Scientist: The target is a carrier domain-containing protein from Actinomycetes, possibly just one domain of it, and the binder is an 87-residue minibinder.

The target sequence is MGIGKDEIIDILSGCDSAGLPETIDDDTLLVIDSYTAIWIQHLLEERHGIVVKLSGETTDIDSVSGLHALINRKLDVGHE

The starting binder is SNYTVEEVDFAALSTAEKIEVLRYTIRTLRTAAKRIRKKGNKAAAKSLERKLDHLERIVDFAERNGSPLVDDLAVVLRDLIRWVRQQ

Predicted complex (target, then binder):
């Protein structure tokens, strides 16, 4: 089973990224710097055993939906 | 002896050497955080220190598990060095 948006929101809430609001939803504008990307990548591996490379690929990602799509696309490519 | 991620050809290092360079770089950035705090920017220092705590946990995880994250960690630390220079 893939990763859900709720888990992505939970990971983001723990990143302490500057400029994130108290609540994060699909409408929240995200800025995913290299630190945030690697922390998400690490937690996906630590919590779920999911190994995906996000570094260098999140520059254009500005929403939970965008991040969710990127992660799940990489999981689908890994199964091909 | 001791080199940061900016001072070596990181890709050419063994895994053990990569871990040593990552840890040394984190240590140098912790010293920079102390300087930032003394200059009065306590919020930036706290933010940097929290990021360094997280990155050190990732280094420890990568050492135990052989994770490919070590190369990504070097990129993050280079970005943090650049950010520190602007403080």
């Amino acid at each position: 089973m893939g990763i859900g948006k709720d888990e992505i929101i939970d990971i983001l809430s723990g990143c302490d990224s500057a400029g994130l609001p108290e609540t994060i939803d699909d409408d929240t504008l995200l800025v995913i710097d290299s630190y945030t990307a690697i922390w998400i990548q690490h937690l996906l591996e630590e919590r779920h055993g999911i190994v995906v490379k996000l570094s260098g690929e999140t520059t254009d990602i500005d929403s939970v939906s965008g991040l969710h799509a990127l992660i799940n696309r990489k999981l689908d490519v890994g199964h091909e | 002896s001791n080199y940061t991620v900016e001072e070596v050809d990181f890709a050419a290092l063994s895994t053990a050497e990569k871990i040593e360079v990552l840890r040394y770089t984190i240590r140098t950035l912790r010293t920079a955080a102390k300087r930032i705090r003394k200059k009065g920017n306590k919020a930036a220092a706290k933010s940097l220190e929290r990021k360094l705590d997280h990155l050190e946990r990732i280094v420890d995880f990568a050492e135990r598990n052989g994770s490919p994250l070590v190369d990504d960690l070097a990129v993050v630390l280079r970005d943090l060095i650049r950010w520190v220079r602007q403080q």

Where do they meet?

Colleague: The binder's second and third helices face a mostly helical site. The target offers nonpolar surface at Y35, I38 and W39, polar groups at S34, Q41 and H42, and negative charges at D16, E45 and E46. All structures and binding effects here are computed, not measured.

Scientist: Each design edits the best binder so far, the parent sequence. Take K51L, F61Y and S67G together. In helix 2, K51 lies against target Y35 and F61 against target H42, E45 and E46, while S67, in a loop, hydrogen-bonds to E45.

Colleague: The calculation strongly disfavors this design. It yields no reliable binding arrangement, so the contacts cannot show which edit is responsible.

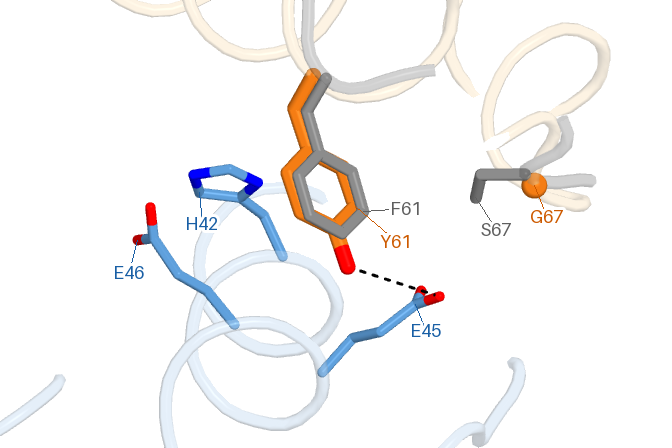
F61Y and S67G near target H42, E45 and E46, with old side chains gray, new ones orange and target residues blue, as in all close-ups. Here and below, any dashes link polar atoms that lie close in one sampled model; a bond that most other predictions lack is treated as absent in the text.

Scientist: What about K51L alone, replacing the lysine beside target Y35?

Colleague: It is predicted to diminish binding. Leucine still meets Y35, but binder H54, L69 and D72 lose contact with target W39, I38 and S55, respectively. A branched side chain may fit here less well than a long, flexible one.

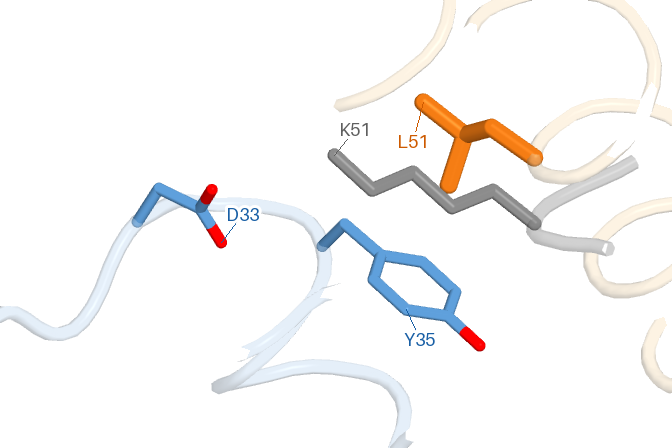
K51L with target D33 and Y35.

Scientist: And I58N? This helix 2 isoleucine touches target I38, W39 and H42.

Colleague: That is predicted to be damaging. Asparagine hydrogen-bonds to H42 but leaves I38 and W39, and binder L73 also loses I38. One hydrogen bond probably cannot repay the lost nonpolar contact.

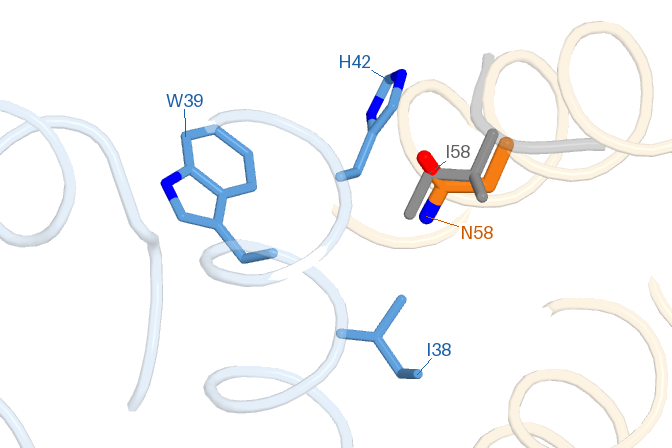
I58N with target I38, W39 and H42.

Scientist: Suppose we combine K51E, H54D and I58V. K51 touches target Y35, H54 hydrogen-bonds to Y35 and rests against it and W39, and I58 reaches I38, W39 and H42.

Colleague: The design is predicted to diminish binding sharply, and its placement is uncertain. Adding carboxylates opposite an acidic target may be costly, but no edit is isolated.

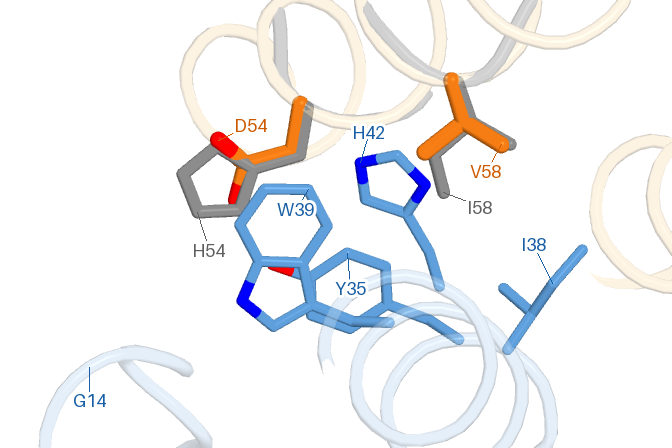
I58V and H54D, laid onto the earlier design's pose, with target G14, Y35, I38, W39 and H42.

Scientist: How do L55H, I58V and F61L fare? Along helix 2, L55 contacts target Y35, I58 contacts I38, W39 and H42, and F61 contacts H42, E45 and E46.

Colleague: Together they are predicted to be severely damaging, with no dependable picture of the complex. Making one hydrophobic residue polar while shrinking two others may remove too much packing.

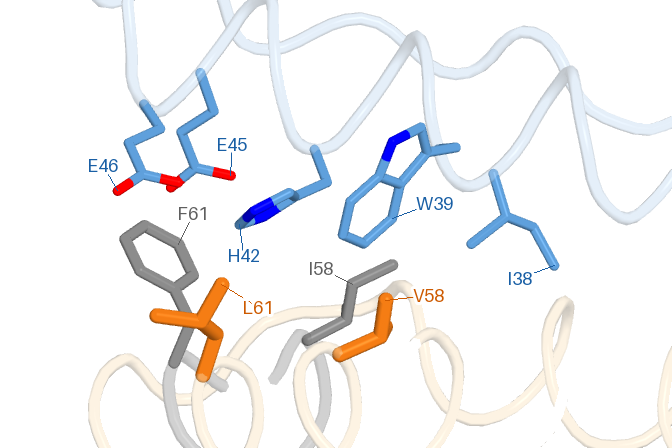
I58V and F61L with target I38, W39, H42, E45 and E46.

Scientist: What does R57A do? That helix 2 arginine only grazes target W39.

Colleague: It is predicted to be tolerated, without a gain, so the parent sequence stays. Alanine makes no consistent target contact, but there was apparently little to lose.

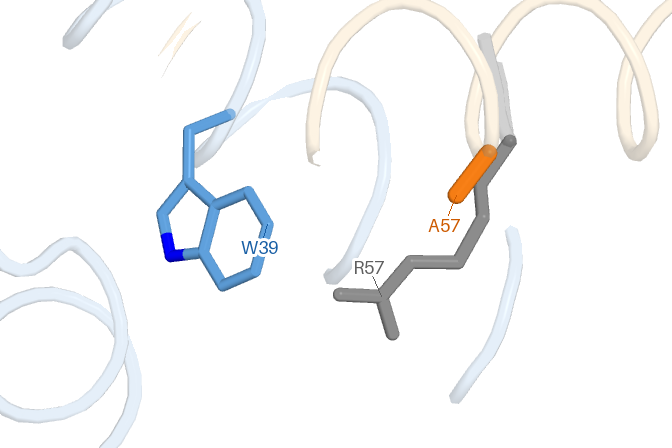
R57A with target W39.

Scientist: Consider F61Y, L73Y and V76I. F61 covers target H42, E45 and E46. In helix 3, L73 touches target I38, and V76 touches S34, Y35 and I38.

Colleague: The calculation disfavors the combination. Both tyrosines retain the old contacts, but I76 loses target Y35, as does binder L55, and binder L69 loses I38 and H42. The extra bulk may collectively push the surfaces apart.

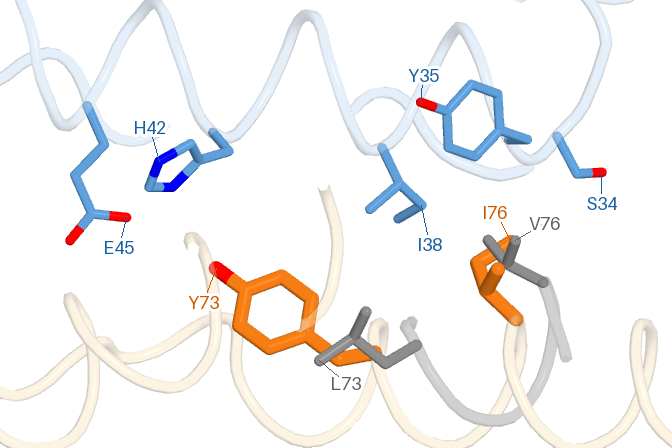
V76I and L73Y with target S34, Y35, I38, H42 and E45.

Scientist: And R50H, where the helix 2 arginine forms a salt bridge with target D16?

Colleague: Predicted binding is about the same, and the edit is not kept. Histidine still touches D16 and hydrogen-bonds to its backbone, so the salt bridge seems replaceable.

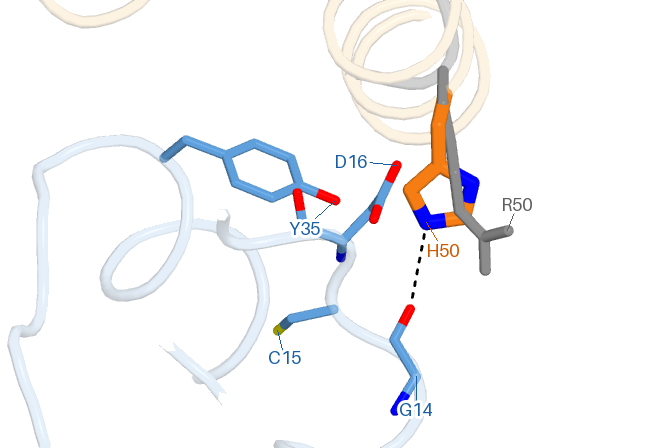
R50H with target G14, C15, D16 and Y35.

Scientist: What happens with L69R? This helix 3 leucine sits against target I38, Q41 and H42.

Colleague: It is predicted to boost binding and becomes the parent sequence. Arginine keeps Q41 and forms a salt bridge with target E45, while binder S67 loses its hydrogen bond there. Binder R57 now rests on target W39 and pairs with E46. Positive charge plausibly suits this acidic edge.

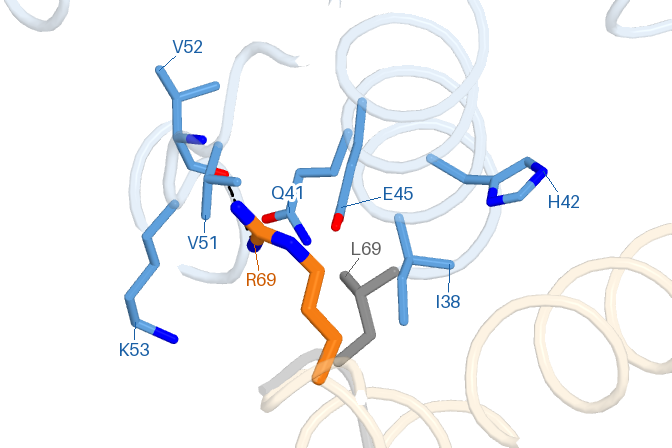
L69R with target I38, Q41, H42, E45, V51, V52 and K53.

Scientist: From there, take R50K, I58W and R69L. R50 pairs with target D16, I58 lies by I38, W39 and H42, and R69 touches Q41 and pairs with E45.

Colleague: The set is predicted to be damaging. Tryptophan additionally reaches target Y35, but K50 and L69 make only faint contact. Binder S67 regains E45, while R57 loses W39 and E46, and L73 loses I38. The large ring may wedge the interface open, though the other edits could contribute.

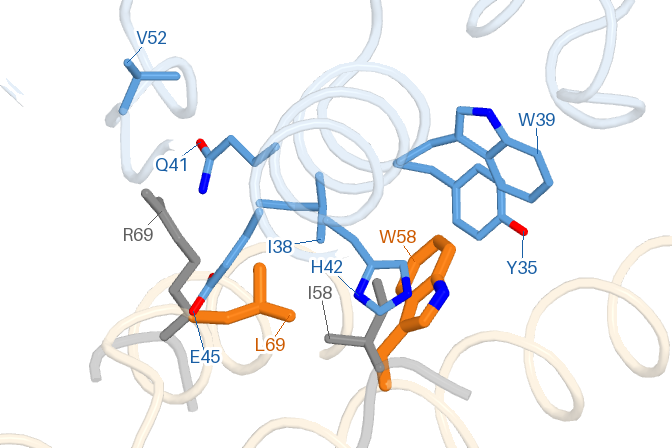
I58W and R69L with target Y35, I38, W39, Q41, H42, E45 and V52.

Scientist: What about R69E, D72N and D79N, all in helix 3? R69 pairs with target E45, D72 touches I38 and S55 and pairs with K53, and D79 hydrogen-bonds to S34.

Colleague: The calculation finds little difference, so the parent sequence stands. E69 hydrogen-bonds to target Q41, N72 touches S55, and N79 keeps the bond to S34. Both salt bridges disappear, suggesting that neither is essential.

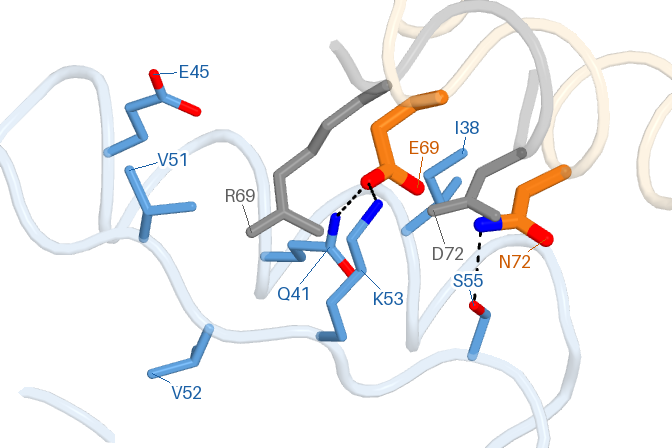
R69E and D72N with target I38, Q41, E45, V51, V52, K53 and S55.

Scientist: And H54W? The histidine contacts target Y35 and W39 and hydrogen-bonds to Y35.

Colleague: That is predicted to diminish binding. Tryptophan touches both rings without the hydrogen bond. Binder R57 loses W39 and E46, and I58 loses I38, so the larger ring probably crowds its neighbors.

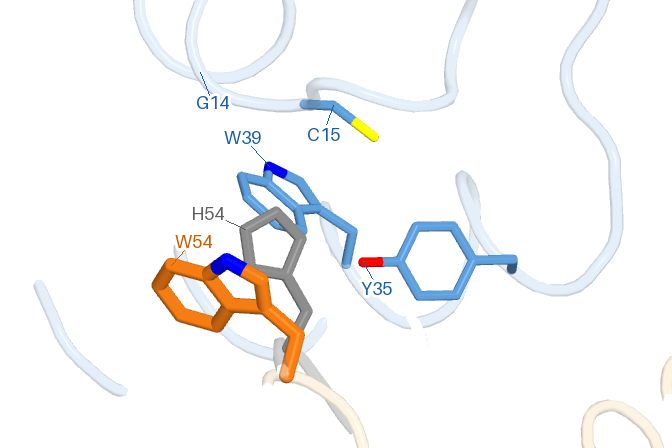
H54W with target G14, C15, Y35 and W39.

Scientist: How about D72G, removing the side chain that touches target I38 and S55 and pairs with K53?

Colleague: It is predicted to be tolerated but no better, and is not adopted. Glycine only brushes I38 and S55. The salt bridge may be worth little, as is common for charges near solvent.

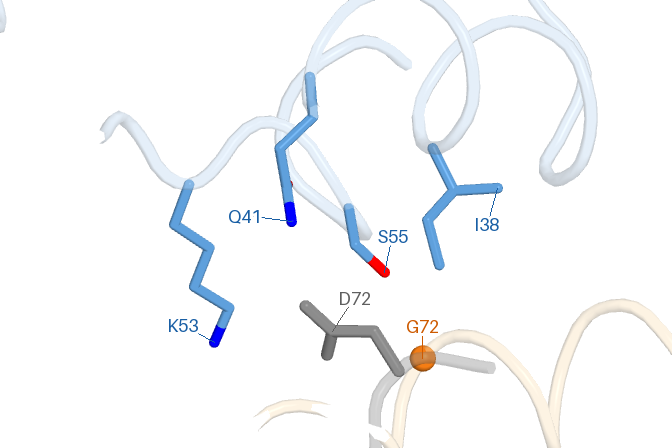
D72G with target I38, Q41, K53 and S55.

Scientist: Now combine R50K, R69Y and V76A. R50 pairs with target D16, R69 meets Q41 and E45, and V76 meets S34, Y35 and I38.

Colleague: The predicted effect is neutral, leaving the parent sequence unchanged. K50 touches D16, and A76 keeps only S34. Y69 spreads over target I38, Q41, E45 and V51 and hydrogen-bonds to the V52 backbone. Binder P68 gains V51, while R57 loses its E46 salt bridge. Gains and losses may cancel.

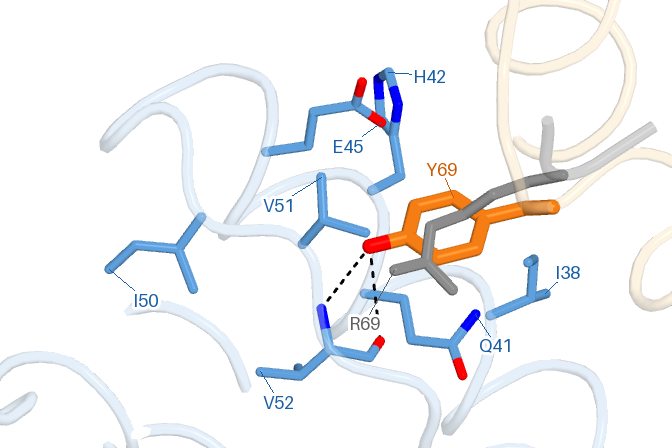
R69Y with target I38, Q41, H42, E45, I50, V51 and V52.

Scientist: What does L55E do to the leucine resting against target Y35?

Colleague: It is strongly disfavored by the calculation. Glutamate hardly reaches Y35, binder I58 and L73 lose I38, and binder D79 loses its bond to S34. A charge in this nonpolar spot likely resists shedding water, unsettling both helices' contacts.

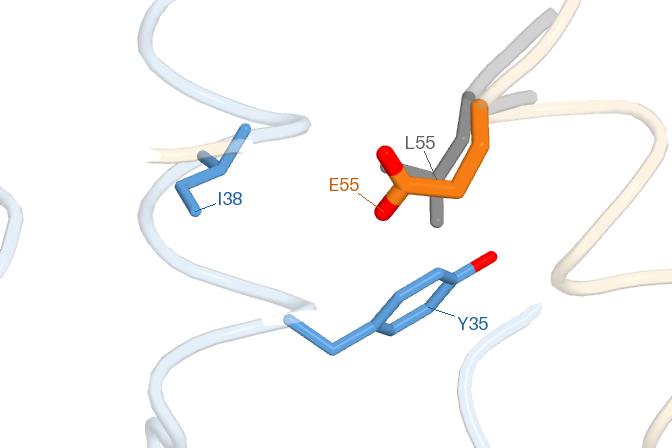
L55E with target Y35 and I38.

Scientist: And R57D? In this parent sequence, R57 lies on target W39 and pairs with E46.

Colleague: Predicted binding hardly moves, and arginine stays. Aspartate just skims target W39 and H42. As with alanine earlier, the position appears to contribute little.

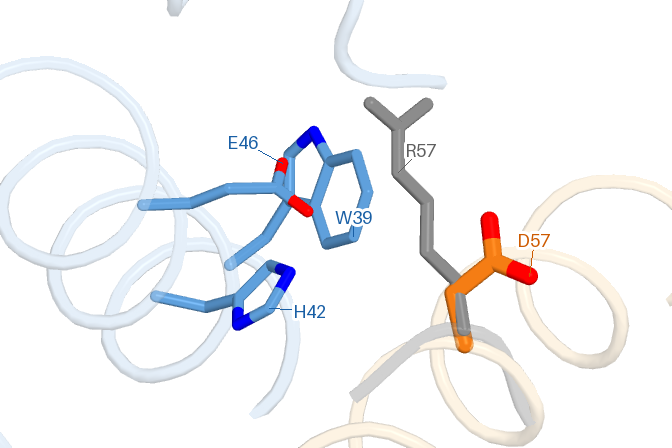
R57D with target W39, H42 and E46.

Scientist: Consider G66R, R69L and D72G. G66, in the loop, has no consistent target contact. R69 meets target Q41 and E45, and D72 meets I38, S55 and K53.

Colleague: This design is predicted to be advantageous and becomes the parent sequence. L69 again contacts I38, Q41 and H42, G72 makes only faint contact, and R66 makes none consistently. Binder S67 regains its bond to E45 and P68 meets target V51, while R57 loses W39 and E46, and I58 loses I38.

The contacts don't clearly explain the gain. A more positive binder may suit the acidic target, but D72G alone was neutral, and no single edit can take the credit.

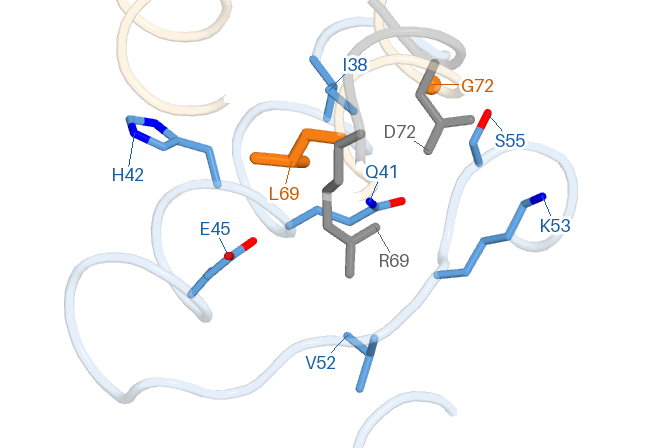
R69L and D72G with target I38, Q41, H42, E45, V52, K53 and S55.

Scientist: What about V76A by itself, trimming the valine against target S34, Y35 and I38?

Colleague: It is predicted to be tolerated, with no benefit, so valine remains. Alanine touches only S34, suggesting that valine's other contacts are dispensable.

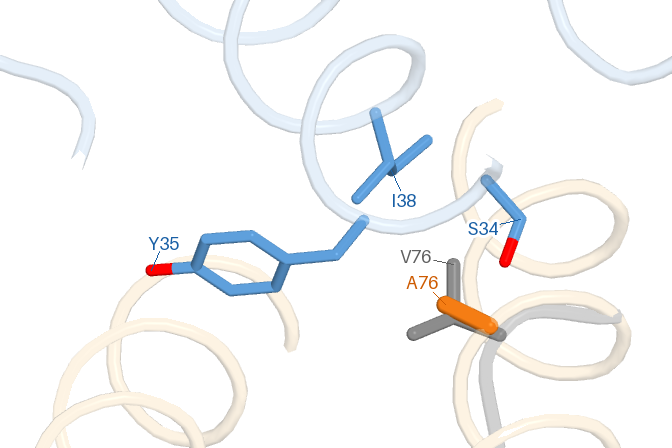
V76A with target S34, Y35 and I38.

Scientist: And R50H, K51M and H54V together? R50 pairs with target D16, K51 touches Y35, and H54 touches Y35 and W39, hydrogen-bonding to Y35.

Colleague: The calculation rates this about level with the parent sequence, which stays. H50 touches D16, M51 touches Y35, and V54 touches both rings. The hydrogen bond therefore seems optional in this combination, and unbranched methionine may mimic lysine's flexible stem.

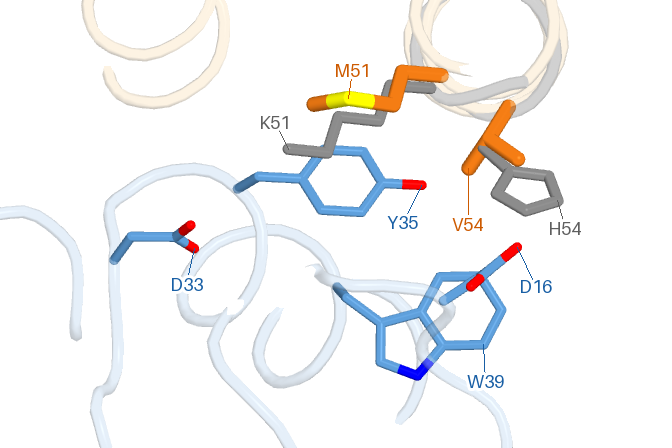
H54V and K51M with target D16, D33, Y35 and W39.

Scientist: Which design comes out best overall?

Colleague: The one made by G66R, R69L and D72G. Since position 69 returns to leucine, it differs from the start only by G66R and D72G. It is predicted to bind better than the start, with a confidently modelled interface.

Its sequence is SNYTVEEVDFAALSTAEKIEVLRYTIRTLRTAAKRIRKKGNKAAAKSLERKLDHLERIVDFAERNRSPLVDGLAVVLRDLIRWVRQQ

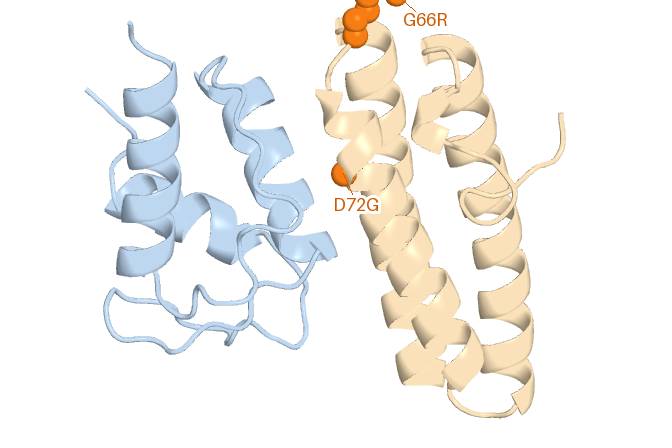
The whole final complex, with the target pale blue, the binder pale orange and side chains that differ from the start as orange spheres.

Scientist: So what does this target want from a binder?

Colleague: The predictions favor a snug, largely nonpolar face against target Y35, I38, W39 and H42. Binder L55 and I58 have the clearest support for staying hydrophobic. At 51 they favor a long, flexible side chain, and at 54 a modest one, such as histidine or valine. Binder F61 and L73 also line the interface, though they change only in combinations that lose ground.

Around that core, binder S67 and D79 hydrogen-bond to target E45 and S34, and L69 covers I38, Q41 and H42. Positions 50, 57, 69 and 72 accept varied side chains, 76 can be small, and the best design pairs arginine at 66 with glycine at 72.

The predictions argue against negative charge at 55, a small polar residue at 58, leucine at 51, tryptophan at 54, and enlarging several interface residues at once. They favor preserving the fit around the target's aromatic residues over protecting any one peripheral salt bridge.